The target was a bacterial relaxase, possibly a single domain of it.

Target sequence: MARGNKFNKTVRKRRIYNYHEIHLENGKRLDSYDHPIAKEIISRKATDLDMIDEKTYRAYLKEMNQKYSAGTKIHSNRYPELNGKLLERKLILEIPAINKNITDIERYKQIAKEYEVELRFMEE

Starting minibinder: NVSKEEAQAAFYRFDEAKDYDGLRRFLVENLQDNPFLRERFLAYADEYSEERARREAASGASQ

Backbone model:
């Protein structure tokens, strides 16, 4: 199983978030979403930040803003209670917890803030 | 231990009562078998507590 698919499956099994694999009107899919307690739009990437360059990292963050911006409409048959509703605005990039130990992780957090994205560390 | 749905219901009860210390104790005691959910709900409790403090500060500033 590809690393990204395994990471998604592992997190789903932990039952942290209410909604998973949310289809959007723009044809994109969101990894996790938790509403109503938290208004979090969660994109998950099985990446090692010290193995990618800053340009690639910034591209990930820019893509999140493009795919999951405020006003993006949910199109979900699986979760009819969400269908037609707009995504709530708090973008989370969820990455393997090993990343919290890399040198200069605070710089990566600050770059994410430039794109209004919060990093979240999740055990793989 | 309680289900995620039970924890959610309790979360709203403690929030309505403005009892975030009680909420944190509840989460620690009742989500022992799901440390990932426990950690996430504790972080949400902090966020709710901070938001209430900001709202109260804004209200008091107008007086």
């Amino acid at each position: 199983m590809a690393r990204g698919n395994k990471f998604n499956k592992t997190v789903r099994k932990r039952r942290i978030y209410n909604y998973h694999e949310i289809h959007l009107e723009n044809g994109k899919r969101l990894d996790s979403y938790d509403h109503p307690i938290a208004k979090e739009i969660i994109s998950r990437k099985a990446t090692d930040l010290d193995m990618i360059d800053e340009k690639t990292y910034r591209a990930y963050l820019k893509e999140m803003n493009q795919k999951y911006s405020a006003g993006t409409k949910i199109h979900s048959n699986r979760y009819p209670e969400l269908n037609g509703k707009l995504l709530e605005r708090k973008l989370i990039l969820e990455i393997p917890a090993i990343n919290k130990n890399i040198t200069d992780i605070e710089r990566y957090k600050q770059i994410a803030k430039e794109y209004e994205v919060e990093l979240r560390f999740m055990e793989e | 231990n309680v289900s995620k749905e039970e924890a959610q219901a309790a979360f709203y009860r403690f929030d309505e009562a403005k009892d975030y210390d009680g909420l944190r104790r509840f989460l620690v005691e009742n989500l022992q078998d799901n440390p990932f959910l426990r950690e996430r709900f504790l972080a949400y409790a902090d966020e709710y507590s901070e938001e209430r403090a900001r709202r109260e500060a804004a209200s008091g500033a107008s007086q």

All structures and changes in binding were computed from modelled interfaces, not measured.

## Mutant 1

K4->T and Y48->M replaced binder residues that hydrogen-bonded to the target, K4 to N18 and the I16 backbone, and Y48 to the backbone of I37, which it also lay against. Predicted binding strength was far lower than for the reference, the starting design. No reliable placement emerged, perhaps because threonine is short and methionine lacks a hydroxyl.

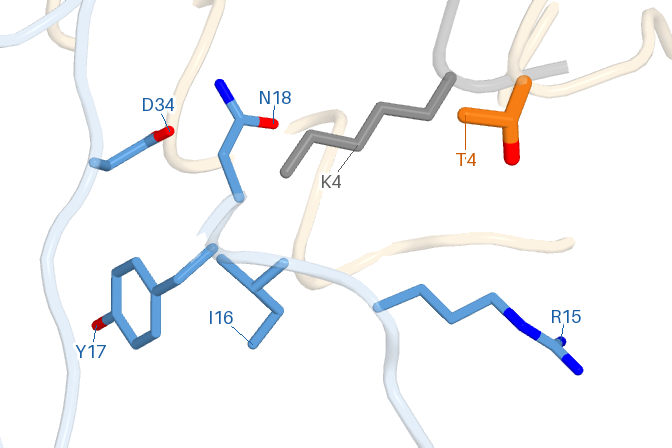
K4->T on the reference pose near target I16 and N18, with the old side chain gray, the new orange and target residues blue. The close-ups each come from a single predicted structure, whose polar contacts are dashed; the description keeps to bonds found in a majority of the models.

## Mutant 2

F36->W and F41->Q altered rings touching the target's R14, I16 and E123, and its I37, respectively. With these replacements, the binder was expected to bind much worse. Its position was uncertain; added bulk at 36 or polarity at 41 could have been responsible.

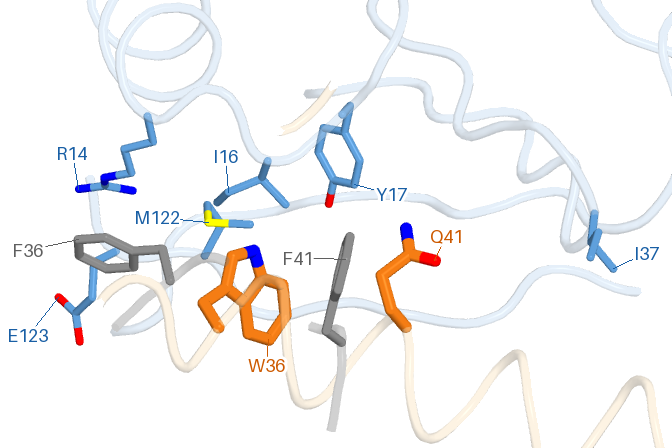
F36->W and F41->Q with target R14, I16 and I37.

## Mutant 3

Y12->V, F36->E and Y44->K removed the F36 ring and two tyrosines flanking target I37. Y12 had hydrogen-bonded to that residue's backbone, and Y44 to target E40. In predicted binding, the mutant was far inferior to the reference. It found no dependable pose, plausibly through loss of aromatic surface.

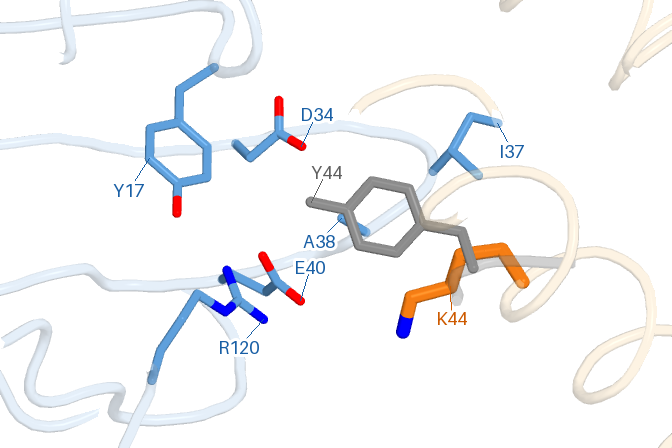
Y44->K near target I37, A38 and E40.

## Mutant 4

K4->L and R40->M neutralized the hydrogen-bonding lysine and an arginine lying against target I16 and R120. Relative to the reference, modelled binding was much weaker. The complex was poorly defined, suggesting that relieving repulsion from R120 did not compensate for the lost polar groups.

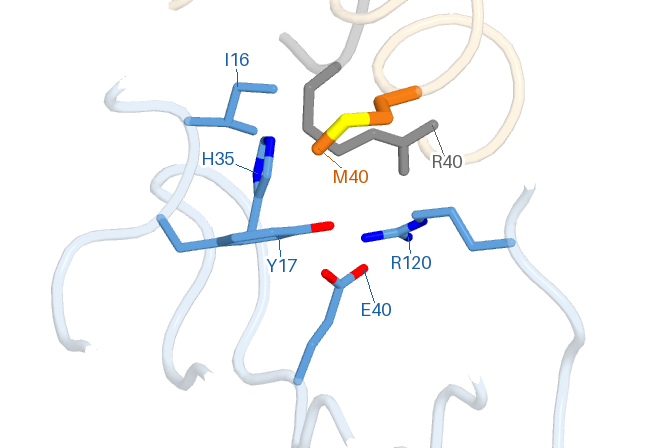
R40->M near target I16, E40 and R120.

## Mutant 5

K4->L was next paired with Q8->K, at a glutamine touching target I37. Binding strength was predicted to fall below that of the reference. Binder K8 kept the I37 contact, while L4 rested against target N18 without lysine's hydrogen bonds, a likely cost.

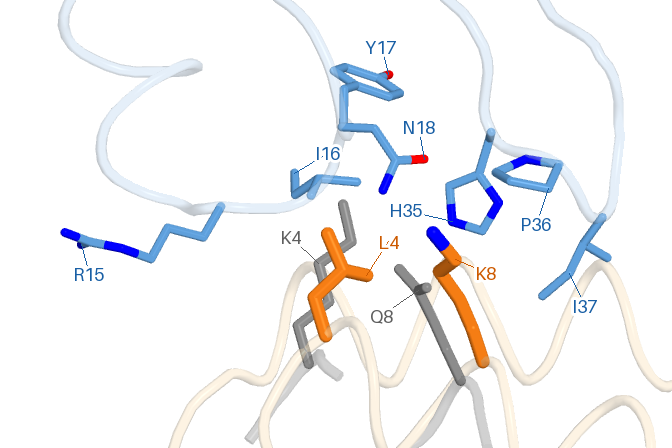
K4->L and Q8->K with target I16, N18 and I37.

## Mutant 6

K4->F and F36->E replaced the lysine bonded to target I16 and N18 and the ring beside target R14 and I16. With both made, far poorer binding was expected. No trustworthy pose resulted. Phenylalanine cannot replicate lysine's hydrogen bonds, and glutamate probably suited the nonpolar I16 poorly.

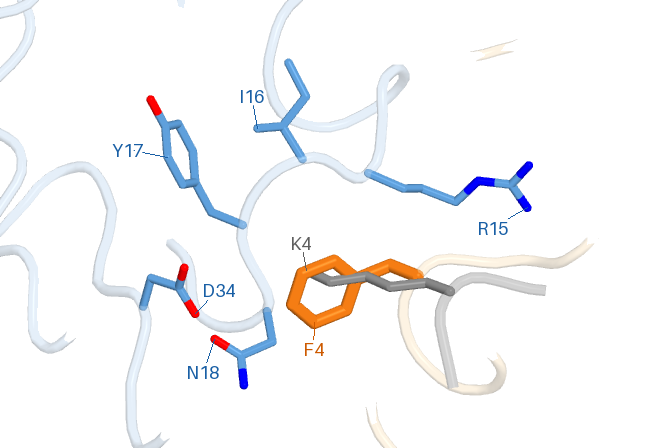
K4->F near target I16, Y17 and N18.

## Mutant 7

K4->Y and Q8->K revisited the binder's contacts with target I16, N18 and I37, while E51->K changed a residue without steady contact. In computed binding, the mutant was superior to the reference and succeeded it.

Binder Y4 spread across target I16, Y17, N18 and D34, hydrogen-bonding to D34, and K8 still touched I37. Binder R40 left I16 for Y17 and formed salt bridges with target D34 and E40, although the binder lost Y12's backbone bond and F36's contact with E123. A ring with a polar tip seemed well matched to this mixed surface, but no replacement was isolated.

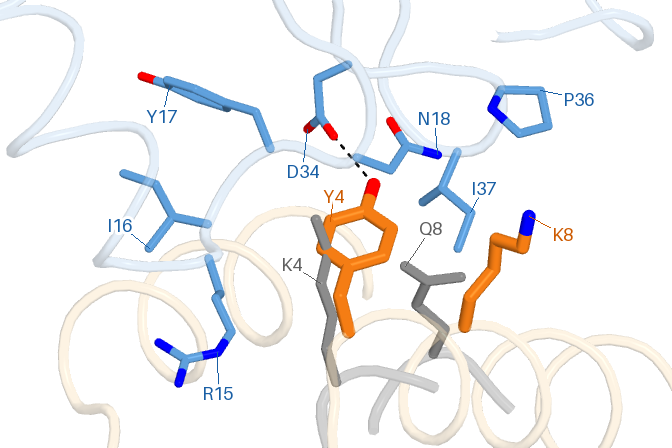
K4->Y and Q8->K with target I16, Y17, N18, D34 and I37.

## Mutant 8

Y12->R, R40->G and Y48->F changed the salt-bridging arginine and two tyrosines against target I37. Relative to the new reference, predicted binding was much worse. The binder could not be placed reliably. Glycine offers no salt bridges and destabilizes helices, while phenylalanine cannot make Y48's bond to the target backbone.

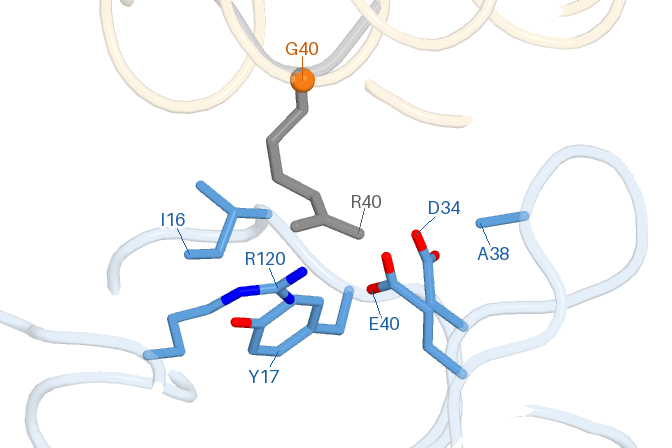
R40->G on the reference pose near target Y17, D34 and E40.

## Mutant 9

Y4->W and F11->L altered the tyrosine bonded to target D34 and a ring against target I37. Modelled binding strength was far below that of the reference. Binder L11 still reached I37, but W4 lost Y17 and D34, instead touching N18 and I37 and bonding to the I16 backbone. Binder Y12's contact with I37 and Y48's backbone bond also disappeared, so the larger ring may have disturbed the fit.

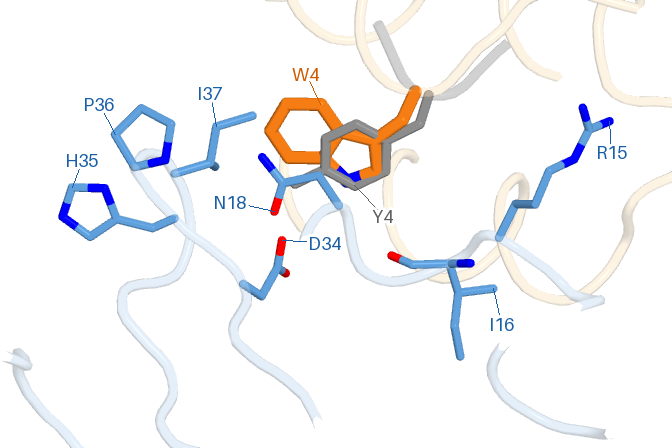
Y4->W with target I16, N18, D34 and I37.

## Mutant 10

F11->M and Y12->H replaced adjacent rings touching target I37. Once they were made, the binder was predicted to bind much worse. Its pose was unresolved, possibly because flexible methionine and polar histidine enclosed the isoleucine less well.

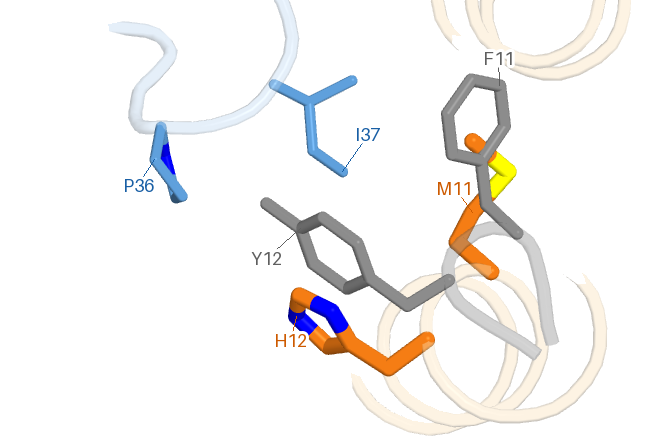
F11->M and Y12->H with target P36 and I37.

## Mutant 11

K8->A shortened a side chain on target I37, and R40->L removed the charge paired with target D34 and E40. In expected binding, this mutant was inferior to the reference. The binder adopted another pose, with A8 only grazing I37 and L40 making no steady contact. The lost salt bridges may have helped fix its orientation.

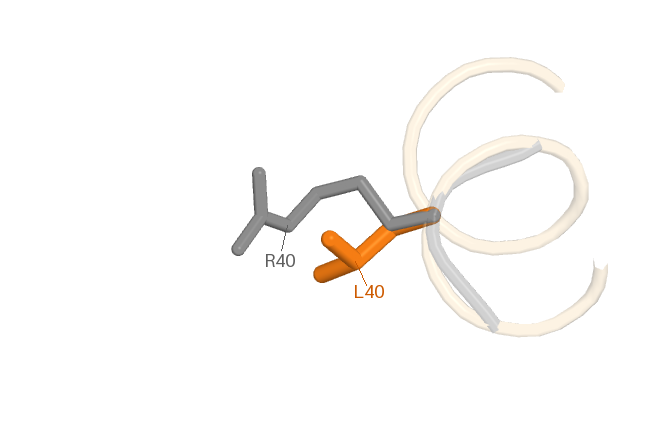
R40->L, with the old binder laid onto the new pose and no target residue close enough to draw.

## Mutant 12

E16->A changed a binder residue with no steady contact, and F36->Y one touching target R14. Relative to the reference, computed binding was weaker. Binder A16 remained uninvolved and Y36 reached both R14 and I16, so these contacts did not explain the decline.

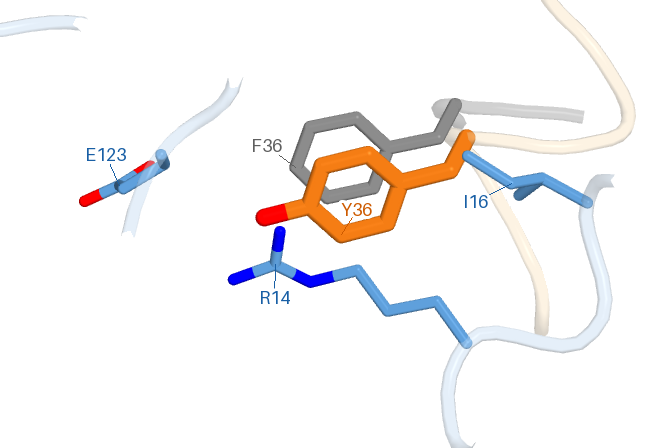
F36->Y with target R14, I16 and E123.

## Mutant 13

F11->L, Y12->I and F41->L made three rings around target I37 aliphatic. Predicted binding strength dropped far below that of the reference. No convincing pose was found; the side chains remained hydrophobic, but together may have been too small to surround I37.

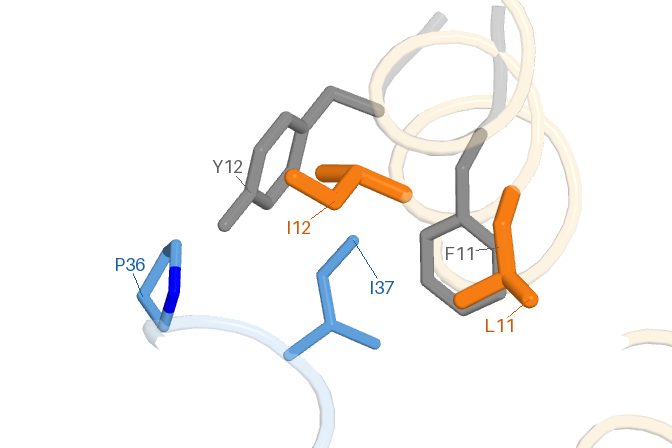
F11->L and Y12->I with target P36 and I37.

## Mutant 14

Y12->L replaced just one ring on target I37, alongside A43->N at a position without steady contact. With these replacements, the binder was expected to bind better, and it became the reference. Binder L12 only brushed I37, and N43 made no lasting contact. Binder N34 gained a hydrogen bond to the target's R15 backbone, and Y44 switched its bond from target D34 to E40. A slight resettling may have helped, though neither replacement could be credited alone.

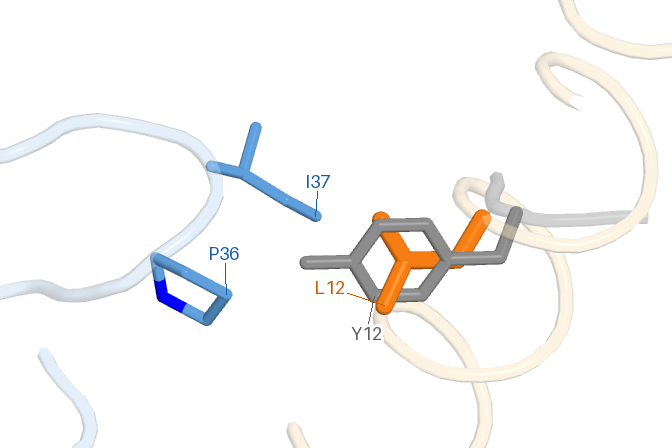
Y12->L with target P36 and I37.

## Mutant 15

F11->Y and F36->Y added hydroxyls to rings contacting target I37 and R14, respectively. In modelled binding, the mutant was far inferior to the reference, and its placement was uncertain. Since F36->Y had cost less in mutant 12, a poorly accommodated hydroxyl at 11 was a possible cause, although the backgrounds differed.

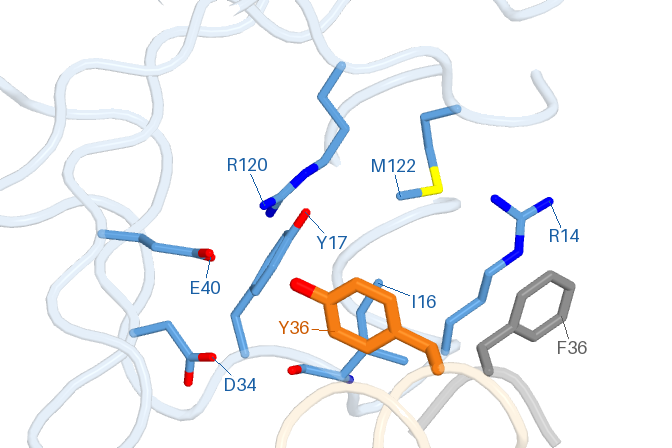
F36->Y on the reference pose near target R14, I16 and M122.

## Mutant 16

K8->E reversed a charge beside target I37, and L37->V shortened the binder leucine against target I16. Relative to the reference, much weaker binding was predicted. In a changed pose, binder E8 merely skimmed target I37 and K39, and V37 had no steady partner. Valine may have been too short to reach I16.

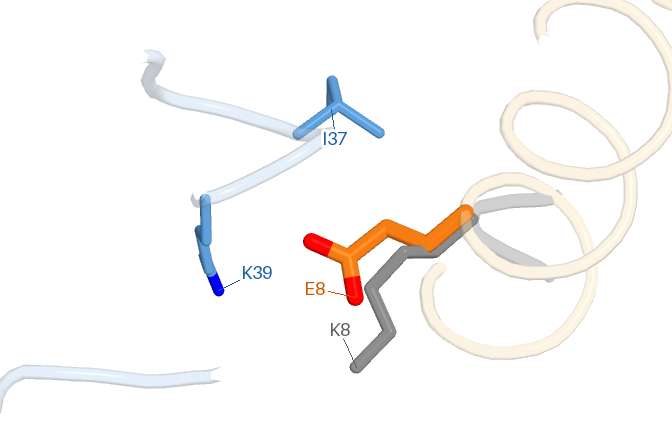
K8->E near target I37 and K39, with the old binder laid onto the new pose.

## Mutant 17

V28->A changed a residue without steady target contact, and F36->M replaced the ring on target R14. Computed binding strength exceeded that of the reference, so both were carried forward. Binder A28 stayed off the interface, while M36 touched target R14, I16 and M122. Flexible, nonpolar methionine may have followed this patch better than a rigid ring, although V28->A could have contributed.

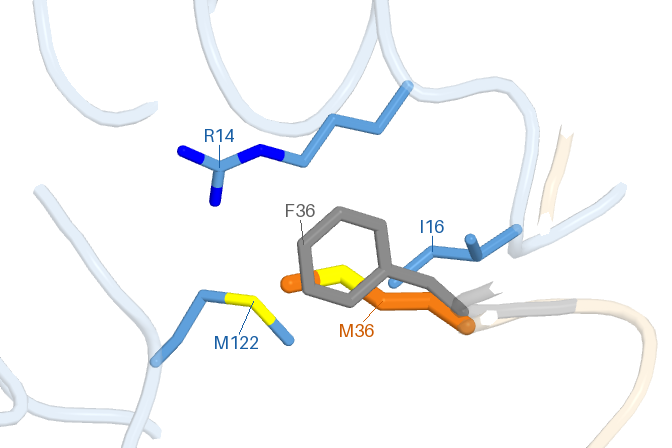
F36->M with target R14, I16 and M122.

## Mutant 18

Y4->V and Y44->L removed the tyrosines bonded to target D34 and E40, respectively. With both made, the binder was expected to bind far worse than the reference. It had no well-defined pose, consistent with losing broad rings and the hydroxyls that engaged those carboxylates.

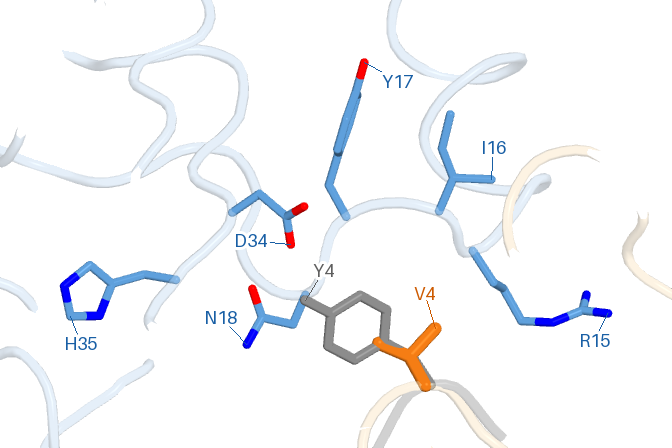
Y4->V on the reference pose near target Y17, N18 and D34.

## Mutant 19

Y4->F removed the hydroxyl bonded to target D34, and L12->Y restored the original residue against target I37. In predicted binding, the mutant was far inferior to the reference. Binder F4 retained I16, Y17 and N18 but lost D34, Y12 touched I37, and Y44 moved its bond from target E40 back to D34. The missing hydroxyl probably mattered, though the reversion may also have undone the gain of mutant 14.

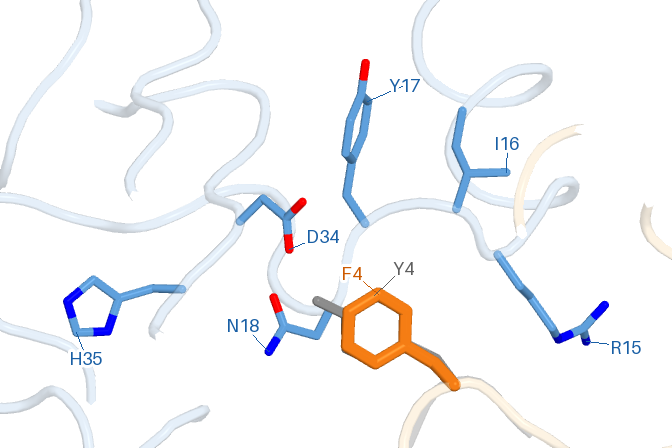
Y4->F with target I16, Y17, N18 and D34.

## The resulting design

Mutant 17 was the best overall, with a confidently modelled interface and predicted binding far better than at the start. It carried K4->Y, Q8->K, Y12->L, V28->A, F36->M, A43->N and E51->K.

Final sequence: NVSYEEAKAAFLRFDEAKDYDGLRRFLAENLQDNPMLRERFLNYADEYSEKRARREAASGASQ

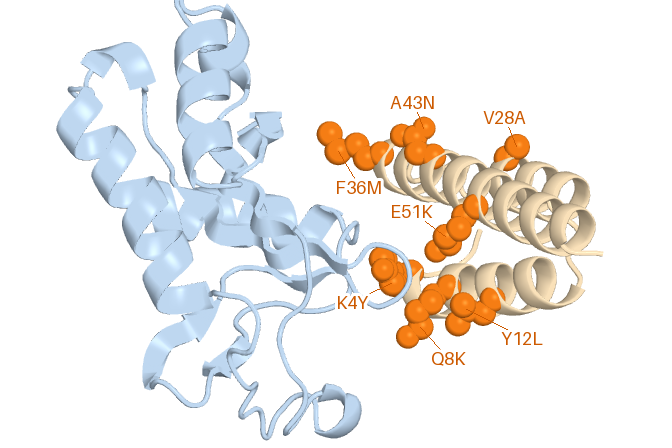
The final complex, with the target pale blue, the binder pale orange and side chains differing from the start as orange spheres.

## What the predictions favored

The predictions favored enclosing target I37 with the binder's F11, F41, Y44 and Y48 rings, supported by leucine at 12 and a long side chain such as lysine at 8. Beside target I16, they favored leucine at binder position 37 and flexible methionine at 36, which also reached R14 and M122.

Polar groups completed the interface. Binder Y4 covered target I16 to N18 and bonded to D34, while binder R40 paired with target D34 and E40 despite nearby R120. Binder Y44 bonded to E40, and binder N34, R40 and Y48 engaged the target backbone at R14, I16 and I37, respectively.

The changes to avoid were removing those hydroxyls or the arginine, shrinking or adding polarity to the retained rings around I37, and placing glutamate or a larger ring at 36. Because every mutant combined replacements, these preferences remained inferences about individual positions.